# Side-chain swaps in a minibinder against a nuclear transport factor 2 family protein

The starting design was a 90-residue minibinder that lay with its third helix against the target, a nuclear transport factor 2 family protein.

Target sequence: MEAQQLVHKIATTEETKSYLMLVLDAFQNMDYHKLNDLLDEEAYYEDMKKTAFIYKQMQIFKELRKKEDTYLNLSTNICTGCLCNDPQPVFVFTGNNSGLKYAIIIEFTEGEITDIYRCSEQSDWLDGMMPF

Starting binder: LSGPKNGGVYTQEDLDENFAEAMAYMKRAAAAGASIEELKGLRDEFIAEVEGILAGSKTSPEDKYDFAFEFKLRMQILYYMLADEIRRAA

Predicted structure:
Amino acid sequence: MEAQQLVHKIATTEETKSYLMLVLDAFQNMDYHKLNDLLDEEAYYEDMKKTAFIYKQMQIFKELRKKEDTYLNLSTNICTGCLCNDPQPVFVFTGNNSGLKYAIIIEFTEGEITDIYRCSEQSDWLDGMMPF
Amino acid sequence: LSGPKNGGVYTQEDLDENFAEAMAYMKRAAAAGASIEELKGLRDEFIAEVEGILAGSKTSPEDKYDFAFEFKLRMQILYYMLADEIRRAA
Repeated sequence: MEAQQLVHKIATTEETKSYLMLVLDAFQNMDYHKLNDLLDEEAYYEDMKKTAFIYKQMQIFKELRKKEDTYLNLSTNICTGCLCNDPQPVFVFTGNNSGLKYAIIIEFTEGEITDIYRCSEQSDWLDGMMPF
Repeated sequence: LSGPKNGGVYTQEDLDENFAEAMAYMKRAAAAGASIEELKGLRDEFIAEVEGILAGSKTSPEDKYDFAFEFKLRMQILYYMLADEIRRAA
């Protein structure tokens, strides 16, 4: 499945599609400033407040840039999940120099993003990415 | 807090040292009985101080913006952590 097909499948309105594409573009450009502007101040992502989530993304993007990545190529895959979760489609961001993969699941409820979290199955290990 | 050590250009080391100093101060204030509102005020004062240090530095405009952004994020995380500890202890 191509990334545009996944966007169309989960974003049913033109407004929601445009918003999702902006969020994906921010990840592709490793632009944590834009990501901070786009995400809801009151939201939690990966069971952390937006502020902490953005700081984590900043650290991930800086590690990818240390590997000489300047852009993340977007593809899709399936995260099989844990025993408690159904398989989910994921967005896979691949460093244009390193080839390292950072995969995320984006959850929608009523046309709004309600969660963004890492798929460890489809993501490579990045040193210094440990949360805290 | 202190300004840039490296020829007037602010670095990650400068930011990390200034954050460690601010964190130590806020932790001491919380231990001494500072309220959540007082900690919020201290957070804002440290953010403004770093912004002032960056404004007076020879750092590029892009790096000034990025360093201020990072410091603000780290201070906000610290504030939330301390506020939660106070609420849990009550």

At one end of the interface, binder Y65, D66 and F69 gathered around target Y32 and H33, with F69 also reaching N36 and I54. Binder E70 met target M58 and formed a salt bridge with K62. Further along, binder L73, R74, Q76 and I77 covered a patch made of target T51, A52, I54 and Y55, while binder Y80 rested against target K49.

All structures and binding effects here were predicted by computation, not measured. Each variant was built from, and compared with, the best design so far, called the incumbent. Swap positions always refer to the binder.

## 1. Positions 7 and 65

Swapping G to N at position 7 and Y to K at position 65 left the ranking essentially unchanged. Position 7, in a loop, had no lasting contact with the target either way. K65 leaned on target H33 as the tyrosine had, suggesting that this contact did not need a ring. The starting design remained the incumbent.

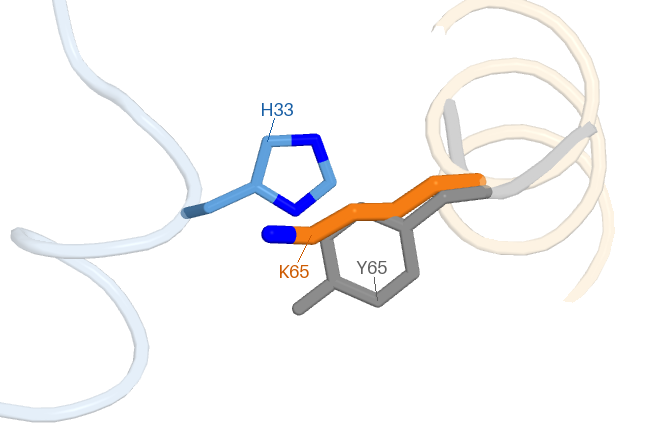
Y to K at position 65 beside target H33, with the old side chain gray, the new one orange and target residues blue. These views use one predicted model apiece and draw its polar contacts as dashes; the text goes by what most predictions agree on, which may be fewer bonds.

## 2. Positions 74 and 80

The variant with R to G at position 74 and Y to N at position 80 ranked better. R74 had lain against target Y55, whereas glycine only grazed Y55, P131 and F132. N80 just brushed target K49 and T51, and binder D66 lost its contacts with target Y32. Thinner contacts do not readily explain a gain, though shedding bulk may have let the helix settle. Both swaps were carried forward.

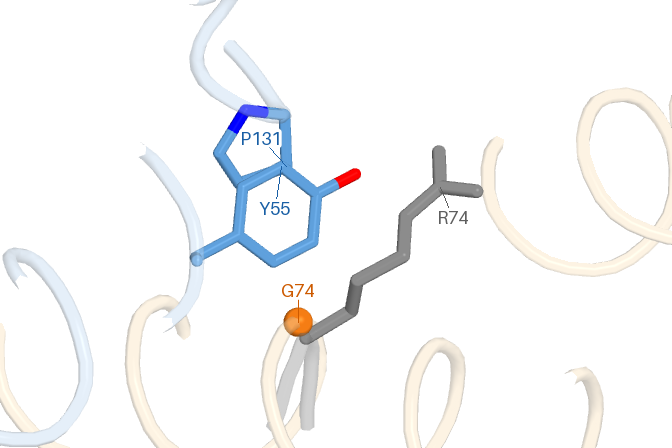
R to G at position 74, with target Y55 and P131.

## 3. Positions 65 and 78

Y to E at position 65, together with L to K at position 78, had a negative predicted effect. E65 still met target H33, but K78 hardly reached target F132, which the leucine had rested against, and binder I77 lost target P131. Placing a charge beside that nonpolar patch was a plausible cost, although E65 may have contributed. Neither swap was kept.

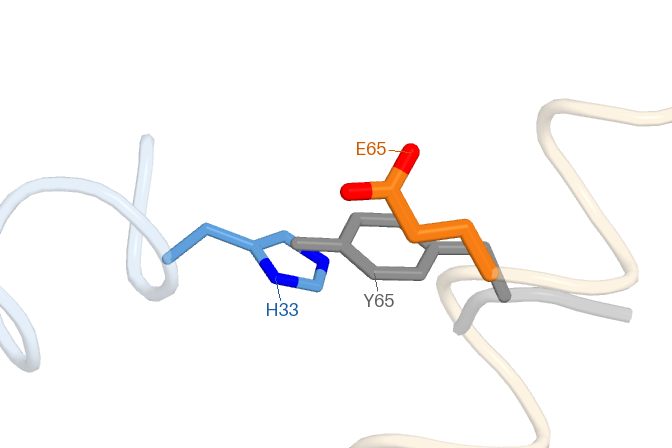
Y to E at position 65, next to target H33.

## 4. Positions 23 and 73

With M to R at position 23 and L to V at position 73, the design ranked far worse and could not be placed reliably on the target. M23, in the first helix, had touched target F132, and L73 had spanned target T51, I54 and Y55. Arginine's charge or valine's shorter reach could each have spoiled a nonpolar contact. The incumbent stood.

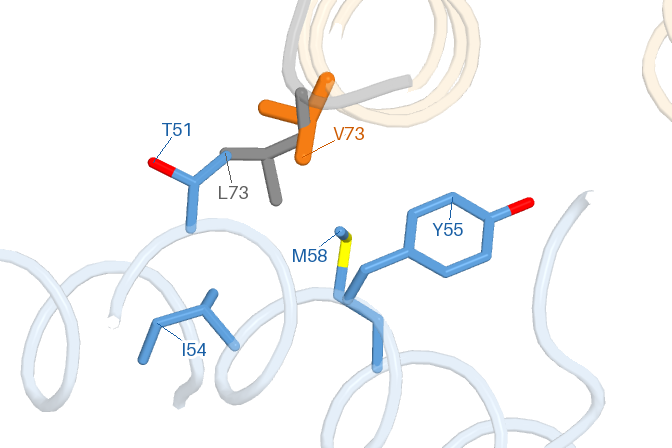
L to V at position 73, with target T51, I54, Y55 and M58.

## 5. Position 80

A lone swap, N to D at position 80, was predicted to bind more tightly. Where asparagine had only skimmed target K49 and T51, aspartate formed a salt bridge with K49. The two side chains are nearly the same size, so the negative charge was the likely source of the gain. This variant became the incumbent.

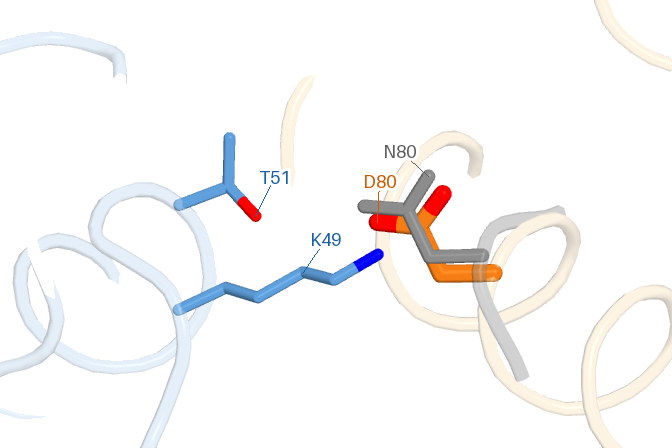
N to D at position 80, near target K49 and T51.

## 6. Positions 69 and 77

The predicted effect of F to L at position 69 and I to V at position 77 was strongly negative. L69 held target Y32 and H33 but no longer reached N36 or I54, and V77 let go of target P131. Binder L73 and L78 also lost target Y55 and F132, respectively. The smaller side chains apparently underfilled the interface, and both were dropped.

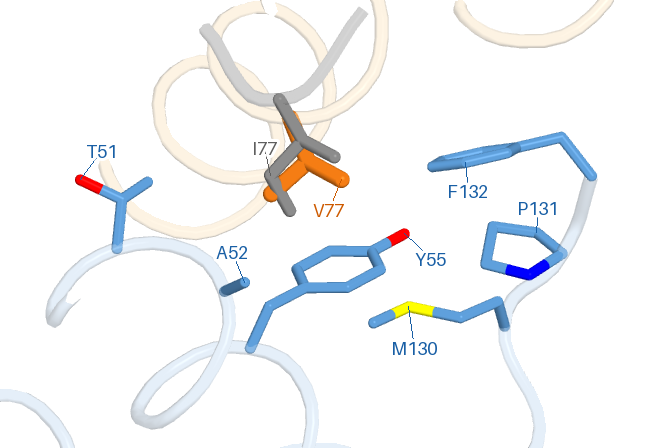
I to V at position 77, among target T51, A52, Y55, M130, P131 and F132.

## 7. Position 65

On its own, Y to K at position 65 made no appreciable difference to the ranking. As in variant 1, lysine took over the tyrosine's contact with target H33, probably through its long hydrocarbon stem. The incumbent kept Y65.

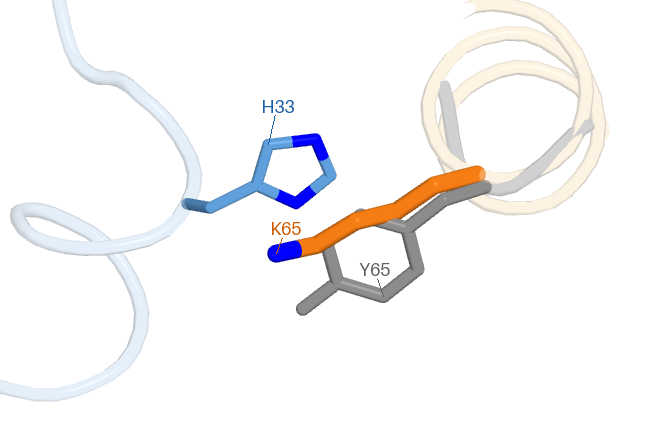
Y to K at position 65, alongside target H33.

## 8. Positions 23 and 59

Changing M to A at position 23 and T to S at position 59 gave a variant predicted to bind more weakly. Alanine fell short of target F132, which methionine had touched. Loop position 59 made no persistent target contact with either residue, so the lost methionine was the likelier cause, though it was not tested alone. The pair was discarded.

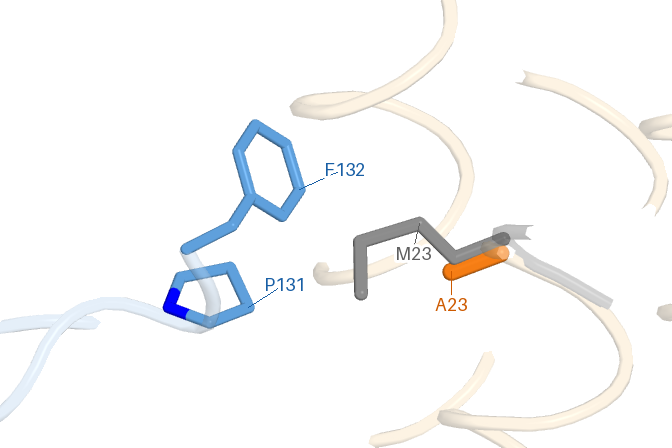
M to A at position 23, with target P131 and F132.

## 9. Positions 70 and 77

E to G at position 70, combined with I to S at position 77, ranked worse. Glycine gave up the salt bridge to target K62 and most of the contact with M58. S77 hydrogen-bonded to the backbone of target A52 but lost T51, Y55 and P131. New polar links, including a salt bridge from binder D16 to target K62, seemed not to make up for these losses. The incumbent was retained.

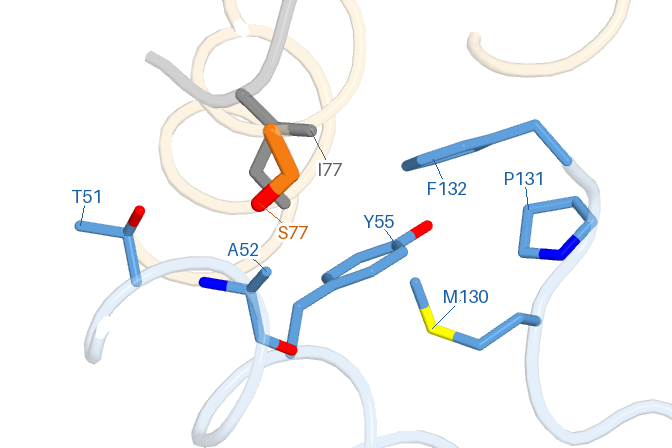
I to S at position 77, with target T51, A52, Y55, M130, P131 and F132.

## 10. Positions 70 and 74

A variant carrying E to Y at position 70 and G to L at position 74 was predicted to bind much more weakly. Y70 lay against target Y55 and M58 and hydrogen-bonded to Q59, but the salt bridge to K62 was gone. L74 pressed on target Y55 and P131, while binder F19 lost P131 and binder Q12 lost its hydrogen bond to K62. Crowding, the missing charge or both may have been responsible. Neither swap was adopted.

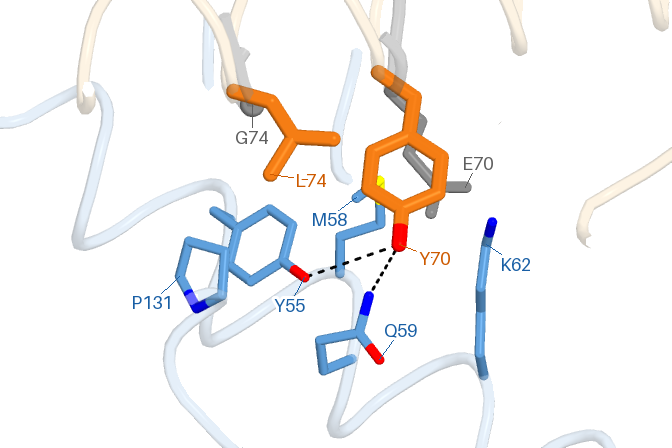
E to Y at position 70 and G to L at position 74, facing target Y55, M58, Q59, K62 and P131.

## 11. Positions 69 and 78

Pairing F to L at position 69 with L to F at position 78 ranked far worse, and no dependable binding arrangement emerged. F69 had spanned target Y32, H33, N36 and I54, and L78 had adjoined target F132. Leucine at 69 also featured in variant 6, which cast suspicion on it, but a ring at 78 might have fitted poorly too. The incumbent stayed.

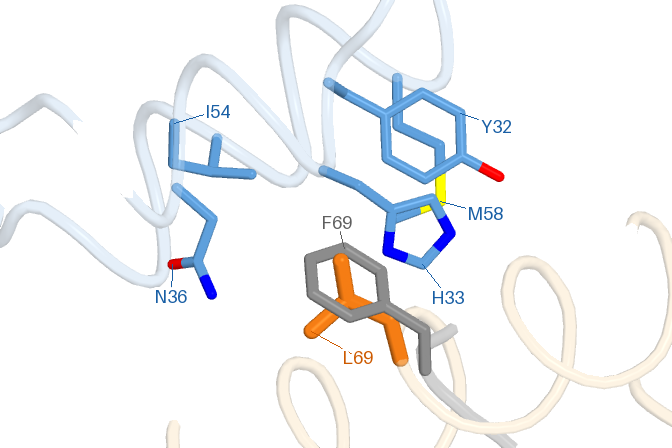
F to L at position 69, with target Y32, H33, N36, I54 and M58.

## 12. Positions 12 and 81

The predicted effect was about neutral for Q to D at position 12 with M to W at position 81. Glutamine's hydrogen bond to target K62 gave way to a glancing contact from the shorter aspartate. Tryptophan met target F132, as methionine had. Either both swaps were tolerated or their effects cancelled, and they were not carried forward.

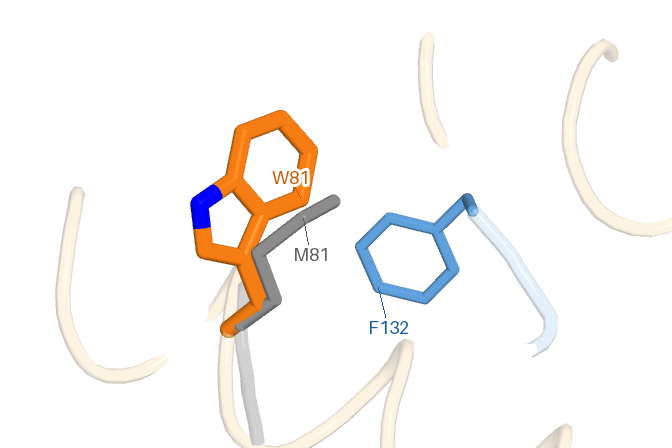
M to W at position 81, beside target F132.

## 13. Positions 7 and 65

G to N at position 7, this time with Y to R at position 65, had a positive predicted effect. N7 again formed no stable contact with the target, and R65 lay against target H33. Since N7 had brought no gain alongside lysine in variant 1, arginine was the likelier contributor. Its flat guanidinium group can stack on histidine, though the contacts alone did not explain the gain. Both swaps entered the incumbent.

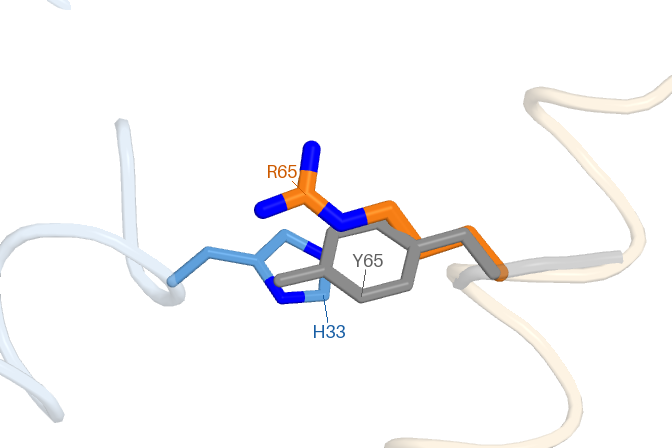
Y to R at position 65, with target H33.

## 14. Positions 19 and 66

After F to E at position 19 and D to Y at position 66, the design ranked much worse and its position on the target was uncertain. F19 had covered target P131 and F132, and D66 had hydrogen-bonded to target H33. A charge facing nonpolar rings and a bulky residue at a compact polar site were both plausible causes. The swaps were set aside.

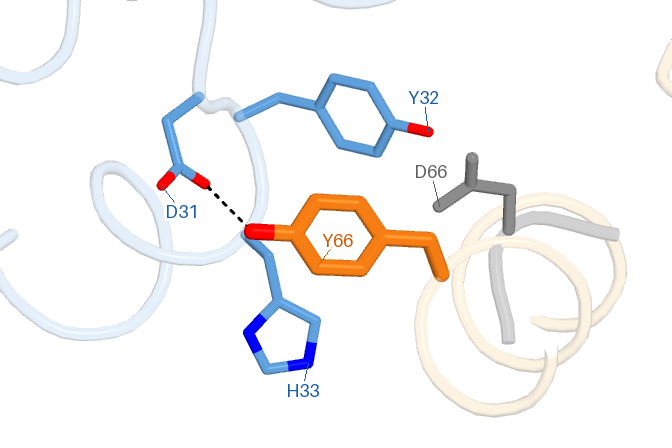
D to Y at position 66, near target D31, Y32 and H33.

## 15. Positions 69 and 81

Weaker binding was predicted for F to M at position 69 plus M to I at position 81. Like leucine earlier, M69 kept target Y32 and H33 but missed N36 and I54. I81 still touched target F132, although binder F19 no longer did. The repeated loss at 69 suggested that phenylalanine's broad ring mattered there. The incumbent was unchanged.

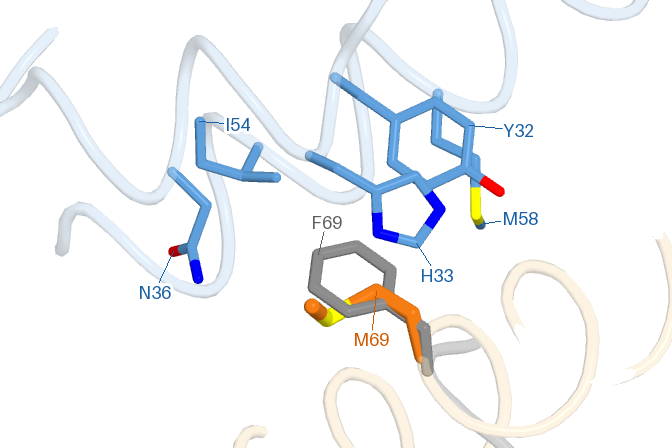
F to M at position 69, among target Y32, H33, N36, I54 and M58.

## 16. Positions 70 and 81

E to Y at position 70 with M to K at position 81 ranked far worse, leaving no trustworthy model of the complex. In the incumbent, E70 had touched target M58, hydrogen-bonded to Q59 and paired with K62. Tyrosine could not supply that charge, while lysine replaced a nonpolar partner of target F132 with a charged one. Either could have hurt, and neither was kept.

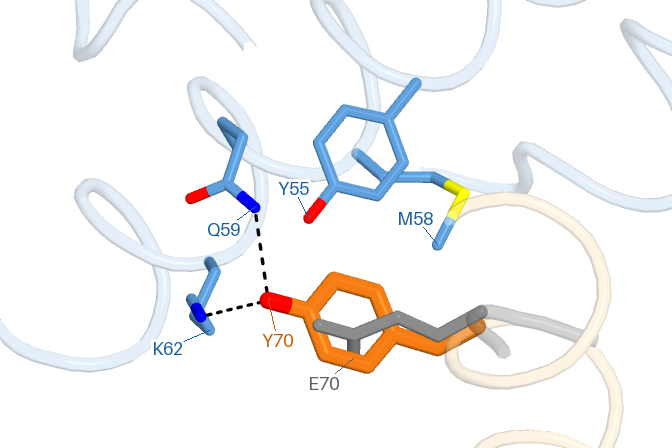
E to Y at position 70, with target Y55, M58, Q59 and K62.

## 17. Position 66

The single swap D to S at position 66 had a negative predicted effect. Aspartate had hydrogen-bonded to target H33, whereas serine bonded to target Y32 instead. The two bonds were apparently not equivalent, perhaps because a carboxylate suits histidine better than a short hydroxyl side chain does. D66 stayed.

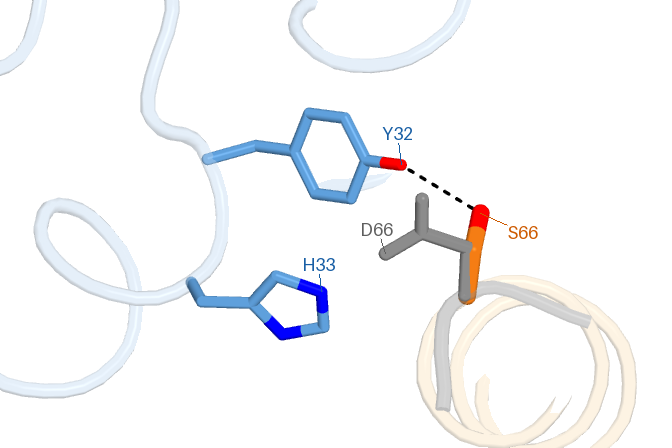
D to S at position 66, beside target Y32 and H33.

## 18. Positions 23 and 65

Swapping M to K at position 23 and R to Y at position 65 was predicted to weaken binding greatly. K23 kept the contact with target F132 and added a hydrogen bond to the backbone of target P131, but binder F19 lost F132. Y65 met target H33, as arginine had. The lysine may have disturbed the nonpolar cluster, while restoring tyrosine may have undone the gain of variant 13. Both swaps were rejected.

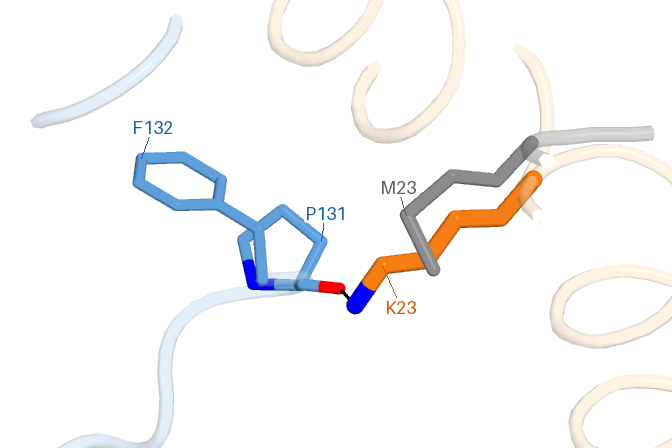
M to K at position 23, with target P131 and F132.

## The best design and what the target favors

Variant 13 was the best overall and ranked far better than the start, with a confidently predicted interface. It differed from the starting binder by N7, R65, G74 and D80.

Final binder: LSGPKNNGVYTQEDLDENFAEAMAYMKRAAAAGASIEELKGLRDEFIAEVEGILAGSKTSPEDKRDFAFEFKLGMQILYDMLADEIRRAA

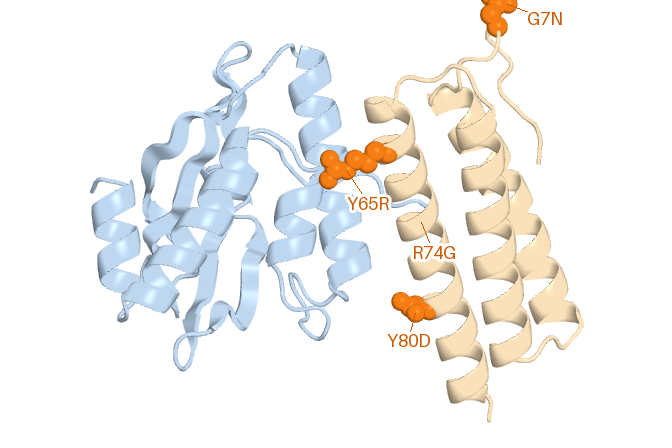
The whole final complex, with the target pale blue, the binder pale orange and side chains that differ from the start as orange spheres.

The predictions favored a full nonpolar core on the third helix: F69 across target Y32, H33, N36 and I54, with L73 and I77 over the patch around target T51 and Y55. Binder F19, M23, L78 and M81 joined I77 around target F132, where hydrophobic side chains were preferred. Most of this evidence came from paired swaps, so individual contributions remained uncertain.

Around that core, the predictions favored acidic binder residues: D80 for target K49 and D66 for target H33, each supported by a single swap, and E70 for target K62. Arginine appeared the best of the residues tried at 65, and the best design had only glycine at 74. They argued against shrinking the core side chains, placing charges beside target F132, or giving up the acids at 66 and 70, even in exchange for a new hydrogen bond.